Client: The target is ribosome maturation factor RimM from Calditrichota, possibly a single domain of it: MAEIHHPEYIAIGKFVRTRGTRGHLLAVPYSELPDRFLSLSTVYVETPLGMHGFVIEEVQIRPQGSVIKLKGVDTREAAAELVPCELWVPREQQIALPEDTYFIHDLIGLSVYDVEQGYVGELVEVIQNTGNDVYVVQEGAREVLIPAVGEFIKEVNLSERKMVVRLIEGMREEDAD

The starting design is a 74-residue minibinder: NFNPDGGNLTRAEARRLYWEALVEAAAQKEARFPRWIRELRAAGASERTIARSEAKYEAVMAKMHRLIERFRPQ

Co-folded model of the target and the binder:
Amino acid sequence: MAEIHHPEYIAIGKFVRTRGTRGHLLAVPYSELPDRFLSLSTVYVETPLGMHGFVIEEVQIRPQGSVIKLKGVDTREAAAELVPCELWVPREQQIALPEDTYFIHDLIGLSVYDVEQGYVGELVEVIQNTGNDVYVVQEGAREVLIPAVGEFIKEVNLSERKMVVRLIEGMREEDAD
Amino acid sequence: NFNPDGGNLTRAEARRLYWEALVEAAAQKEARFPRWIRELRAAGASERTIARSEAKYEAVMAKMHRLIERFRPQ
């Protein structure tokens, strides 16, 4: 589901049931990262009355989700009011990108090398697609368009500001005919 | 977006993947270019700057269309 209502917040899971009589709640994470809730000291809960912040007192990881205790939510009845509300964090607390995912601003300016033919150019543009993005790599008046997929992109090294690619015949104009 | 699942394709599959990415990239660039021109005008860009942007766009689109034809599936 798109998060267009709160662009500065990211939904990270959902309270699905109460646990026990002291206000504990079972939360199911939207991410496959099982430790997501352990690193948080505060979480925001979207209720019908609005977005409300809570201090997290306790997190216990379980196979079916995480058991979370929120400060001030101390009875089963109080906890039940939060089911089935979503949990949110500020966008800047989304810490890790999935493996092989990059911000565009980190890619612009990389020096691009082909595994066989050497230097190709500098990455100057990312054309965002619904499917695979296309990197535009330029050297002077020459441009090479490279889809962002593992068949073509072999290494991205942000600390060395380098990308290694494997071009196929025809991608460069000099490869033509 | 980067997709690591494309590794180890056959030659035909790699060419098809390239063709598909270019077709979408051309469509996306064509859809977005009018907004880019509008933003340049709003920022006070001269007509010379606008014309240069249009010429670069046309050159890139022509190149993409040549590659799309070169890699068109049989």

Where does it sit?

Consultant: Its two helices and N-terminal loop meet a patch of strands and loops. There the target offers hydrophobic Ile127, Leu145, Pro147, Ile168 and Met171, along with acidic Glu125, Glu143 and Glu151. Every complex we discuss is modelled, so structures and binding outcomes alike are predictions, not measurements.

Client: How would p.Leu17Tyr/p.Phe71Tyr change the binder's engagement with the target?

Consultant: It weakens predicted engagement, so the starting design remains our baseline, the best so far. Binder Leu17 originally rests against target Val149, and binder Phe71 against target Ile168 and Gly170. Tyrosines may be too bulky or polar here, but the variant cannot be placed reliably, and neither edit can be singled out.

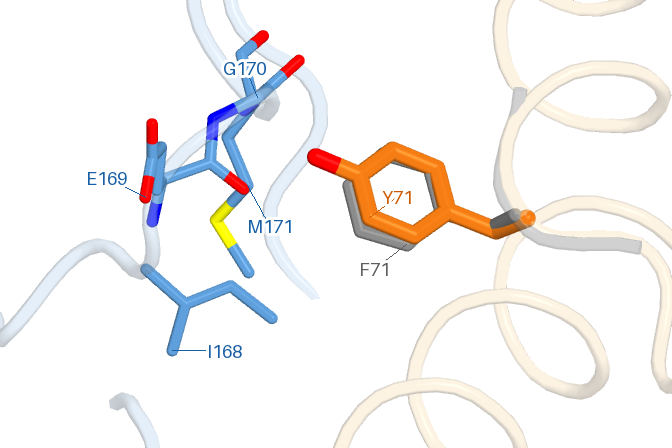
Binder p.Phe71Tyr is overlaid on the earlier pose near target Ile168, Gly170 and Met171, with the old side chain gray, the new one orange and target residues blue. Dashes in these pictures mark polar contacts in a single prediction; only those that persist from model to model count as bonds in the text.

Client: Does p.Phe2Ser/p.Ala14Tyr sacrifice binding strength?

Consultant: No, predicted strength is roughly preserved, and the baseline stands. Binder Ser2 gives up phenylalanine's contacts, including target Val149 and Ile153. In a shifted pose, binder Tyr14 reaches beyond target Glu151 to Phe152, Arg166 and Ile168. The gain may offset the loss.

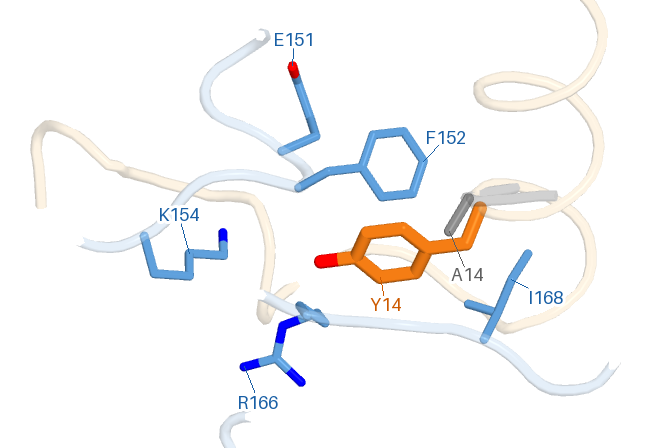
Binder p.Ala14Tyr is shown with target Glu151, Phe152, Arg166 and Ile168.

Client: Is p.Phe2Glu/p.Phe71Leu an upgrade?

Consultant: No, a predicted downgrade, and it is dropped. With no dependable model of the bound variant, the new contacts are unknown. Both replacements of binder Phe71 accompany this result, hinting that its ring suits target Ile168 and Gly170, though neither comes alone.

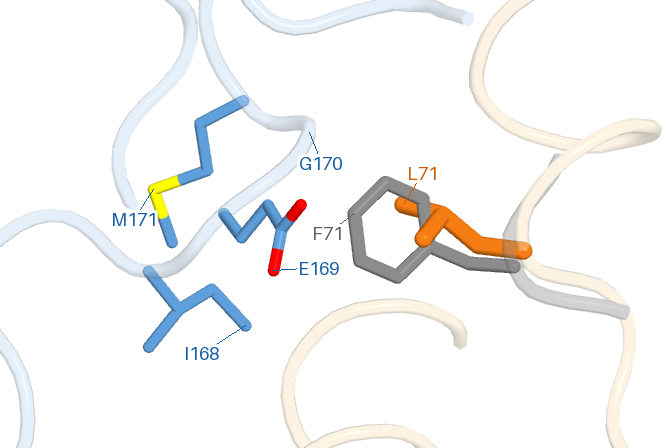
Binder p.Phe71Leu is overlaid on the earlier pose beside target Ile168 through Met171.

Client: In what direction, if any, would p.Pro4Ile/p.Trp36Ile move binding?

Consultant: Upward, by prediction, making this the baseline. Binder Pro4 only grazes target Asp100 and Gly150, while binder Ile4, Trp36 and Ile36 have no lasting target contact. The pose adjusts, bringing binder Arg15 against target Ile168 and binder Leu17 against target Glu151, but other contacts disappear. The edited residues' contacts don't explain the gain.

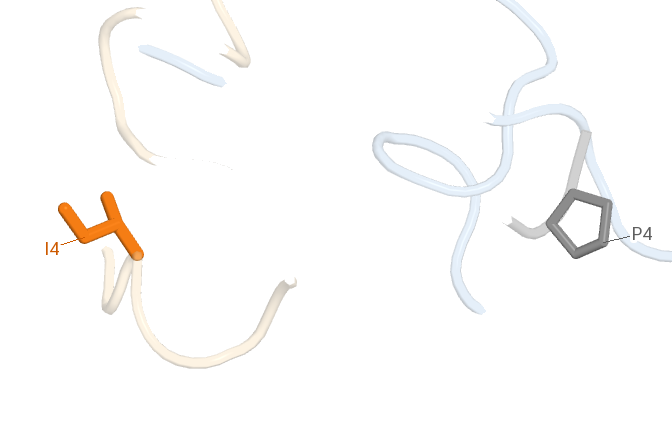
Binder p.Pro4Ile is shown with no target residue near enough to draw.

Client: How would you characterise the impact of p.Ile4Pro/p.Val60Arg on the bound state?

Consultant: The modelled bound state is stabilised, and both edits carry forward, restoring binder Pro4. On the second helix, Val60 hardly reaches target Ile127. Arginine lies against target Ile127 and Val136 and forms salt bridges with Glu125 and Glu143. A long, positively tipped side chain suits that mixed surface and plausibly drives the gain, although it isn't isolated and the pose also moves.

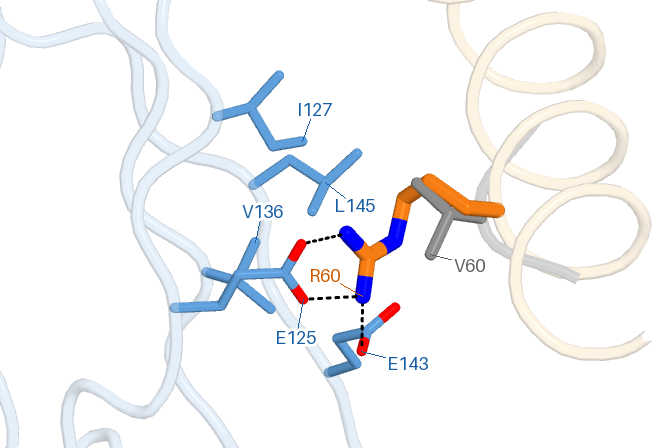
Binder p.Val60Arg is shown with target Glu125, Ile127, Val136 and Glu143.

Client: Is the interaction likely to be reinforced by p.Leu67Tyr/p.Arg70Asn?

Consultant: No, it is predicted to be undermined, so the baseline stays. Binder position 67 trades packing against target Leu145 for contact with Met171 and hydrogen bonds to the Glu143 and Met171 backbones. The shorter binder Asn70 loses arginine's hydrogen bond to target Gly170. The new bonds apparently don't repay those losses.

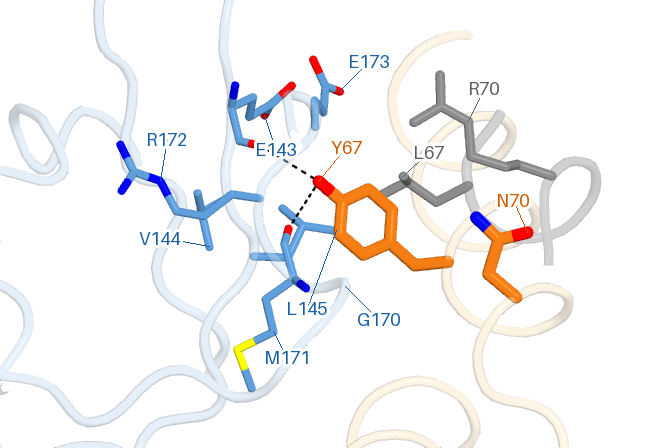
Binder p.Leu67Tyr/p.Arg70Asn is shown with target Glu143, Leu145, Gly170 and Met171.

Client: How would p.Leu17Phe/p.Arg35Leu change engagement?

Consultant: It weakens computed engagement and is set aside. Binder Leu17 touches target Val149, Glu151 and Phe152, whereas phenylalanine keeps only Val149. Binder position 35 stays off the interface. Together with the earlier tyrosine, this suggests that rings fit position 17 poorly.

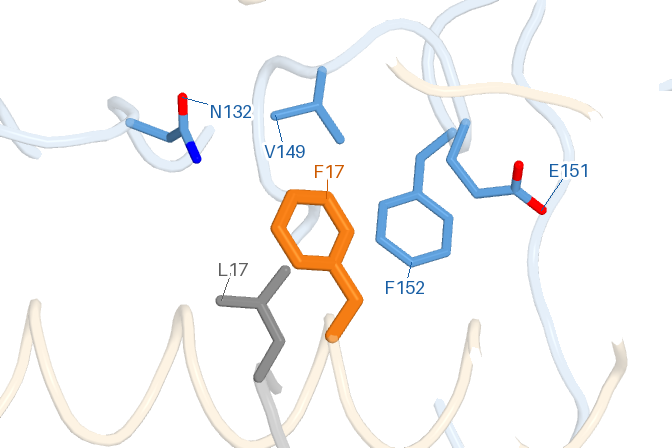
Binder p.Leu17Phe is shown with target Val149, Glu151 and Phe152.

Client: Does p.Phe2His/p.Arg70Tyr sacrifice strength?

Consultant: No, expected strength is about the same, and the baseline holds. Binder His2 lets go of target Ala148, Val149 and Ile153. Binder Tyr70 loses the hydrogen bond to target Gly170 but, unlike asparagine, still leans on it, so packing may be enough there.

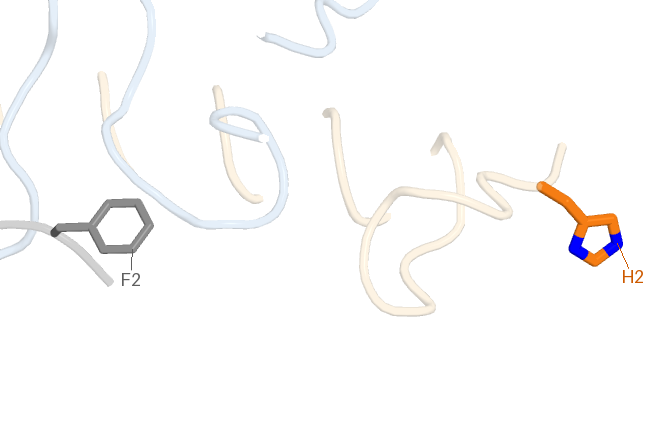
Binder p.Phe2His is shown with no target residue in drawing range.

Client: Is p.Arg35Glu/p.His65Tyr an upgrade?

Consultant: No, more of a predicted sidegrade, and it isn't kept. Neither position holds the target before or after, which may explain the tolerance, although binder Arg32 loses its hydrogen bond to target Gln128.

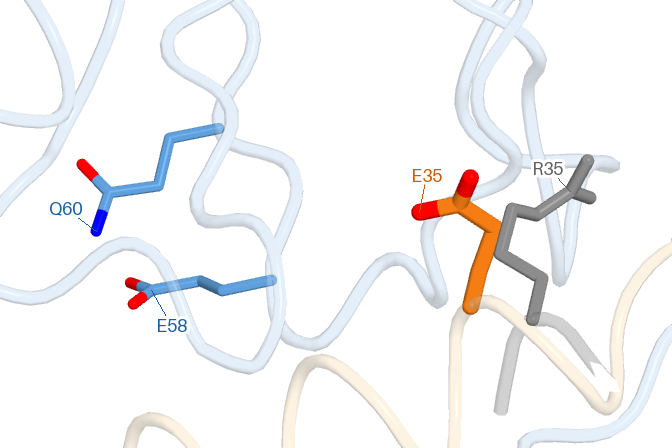
Binder p.Arg35Glu is shown with target Glu58 and Gln60.

Client: Which way, if any, would p.Phe2Tyr/p.Asn8Thr move binding?

Consultant: Predicted binding essentially stays put, as does the baseline. Binder Tyr2 keeps target Ile153 and exchanges Ala148 and Val149 for Lys154. Binder Thr8, like asparagine, merely brushes target Glu151. These loop positions seem permissive.

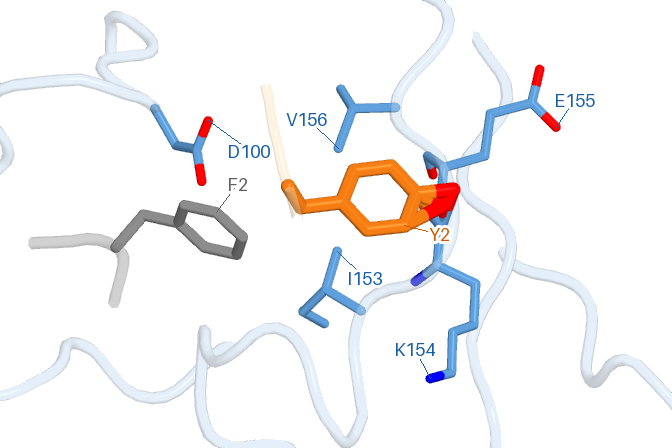
Binder p.Phe2Tyr is shown with target Asp100, Ile153 and Lys154.

Client: What impact does p.Ala42Glu/p.Leu67Val have on the bound state?

Consultant: Its computed stability is largely unaltered, so neither edit is adopted. Binder position 42 makes no steady contact, and Val67 only skims target Leu145, where leucine packs. Binder Tyr18 gains contact with target Leu145 and Ile168, perhaps compensating.

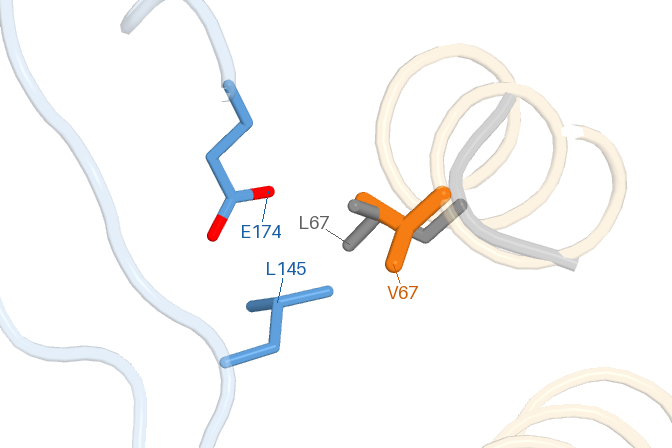
Binder p.Leu67Val is shown with target Leu145 and Glu174.

Client: Is the interaction likely to be reinforced by p.Ala21Val/p.Lys29Val?

Consultant: Yes, reinforcement is predicted, and this becomes the baseline. On the first helix, Val21 keeps alanine's contact with target Pro147 and adds Asn132, possibly filling spare room. Binder position 29 swaps a glancing contact with target Glu125 for one with Ile127. The pose shifts too, so the credit can't be divided.

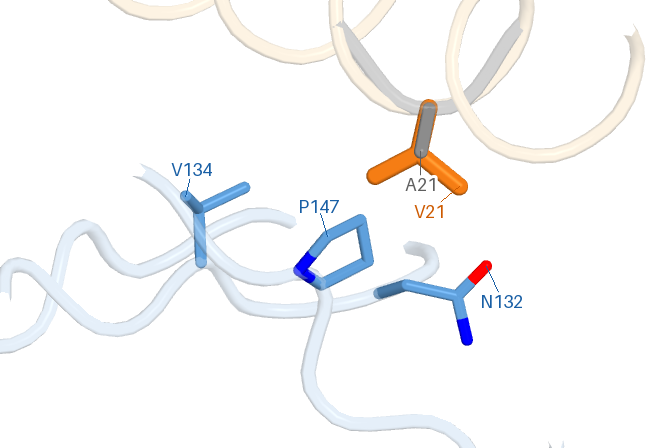
Binder p.Ala21Val is shown with target Asn132, Val134 and Pro147.

Client: How would p.Arg32Gln/p.Leu67Lys change engagement?

Consultant: It weakens modelled engagement, leaving the baseline in place. Binder Gln32 loses arginine's hydrogen bond to the target's Gln128 backbone. Binder Lys67 leaves target Leu145 to bond with the backbones of Gly170, Met171 and Glu173 in a shifted pose. As with tyrosine, polar bonds may be a poor substitute for hydrophobic contact here.

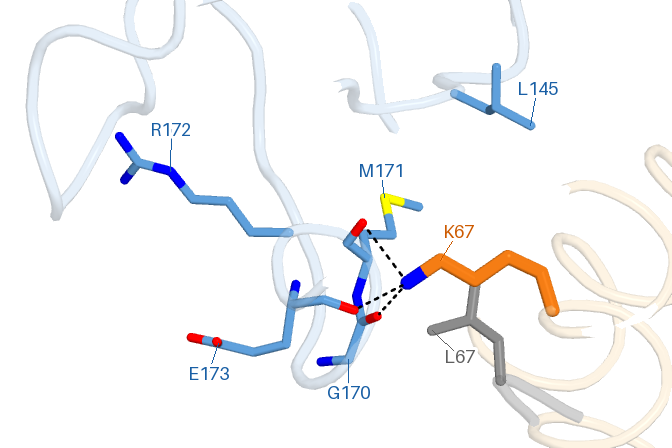
Binder p.Leu67Lys is shown with target Leu145, Gly170, Met171 and Glu173.

Client: Does p.Tyr18Glu/p.Leu40Pro sacrifice strength?

Consultant: Yes, a great deal of predicted strength, and the variant is dropped. Binder Tyr18 hydrogen-bonds to the target's Leu145 backbone and nestles against Pro147, Phe152 and Met171. Glutamate loses that bond and the Phe152 contact, and puts charge among hydrophobic groups. Binder position 40 is off the interface, but proline could disrupt its helix, so both edits may contribute.

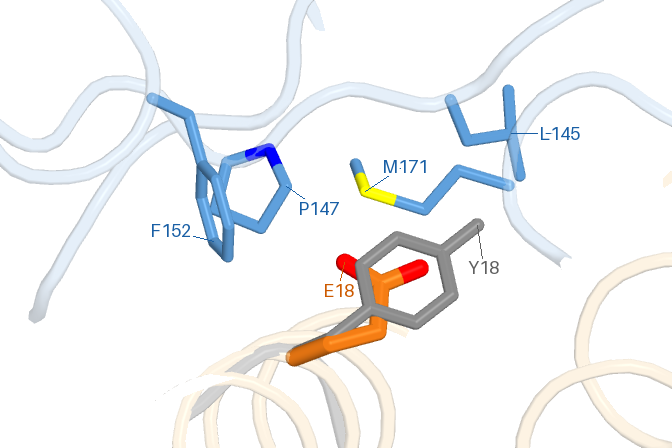
Binder p.Tyr18Glu is shown with target Leu145, Pro147, Phe152 and Met171.

Client: Is p.Phe2Glu/p.Leu22Gly an upgrade?

Consultant: No, a computed sidegrade, which isn't retained. Binder position 2 has no persistent contact in either this baseline or the variant. Binder Gly22 gives up leucine's contact with target Leu145, which appears dispensable.

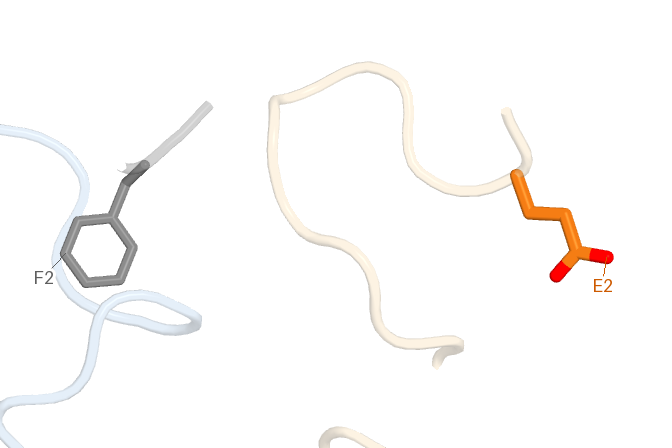
Binder p.Phe2Glu is shown with no target residue close enough to include.

Client: Which design ranks highest overall?

Consultant: The one carrying p.Ala21Val/p.Lys29Val/p.Trp36Ile/p.Val60Arg, with a confidently modelled interface and far better predicted binding than the start: NFNPDGGNLTRAEARRLYWEVLVEAAAQVEARFPRIIRELRAAGASERTIARSEAKYEARMAKMHRLIERFRPQ

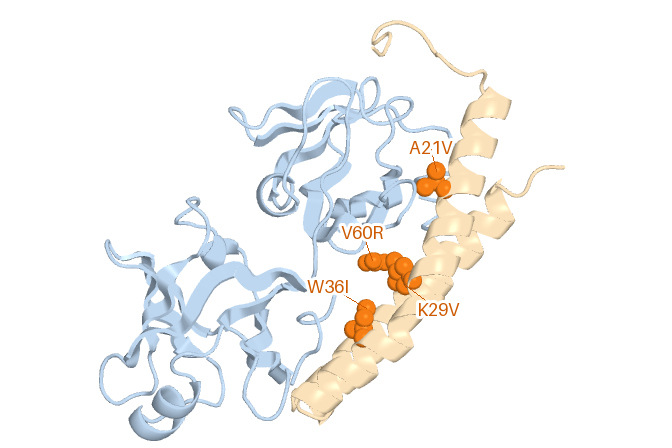
The final complex shows the target in pale blue, the binder in pale orange and side chains that differ from the start as orange spheres.

Client: What does this target want from a binder?

Consultant: On the first helix, the predictions favor Tyr18 against target Pro147, Phe152 and Met171, flanked by aliphatic side chains at binder positions 17 and 21, with binder Arg32 reaching target Gln128. On the second, they favor Arg60 bridging target Glu125 and Glu143, an aliphatic residue at 67 beside target Leu145, a side chain at 70 long enough to reach target Gly170, and binder Phe71 against target Ile168. Binder position 2 tolerates variety.

They disfavor rings at binder position 17, tyrosine or lysine at 67, replacing Phe71, and especially glutamate at 18 combined with proline in the helix. Because the edits come in pairs, each single-position preference remains an inference.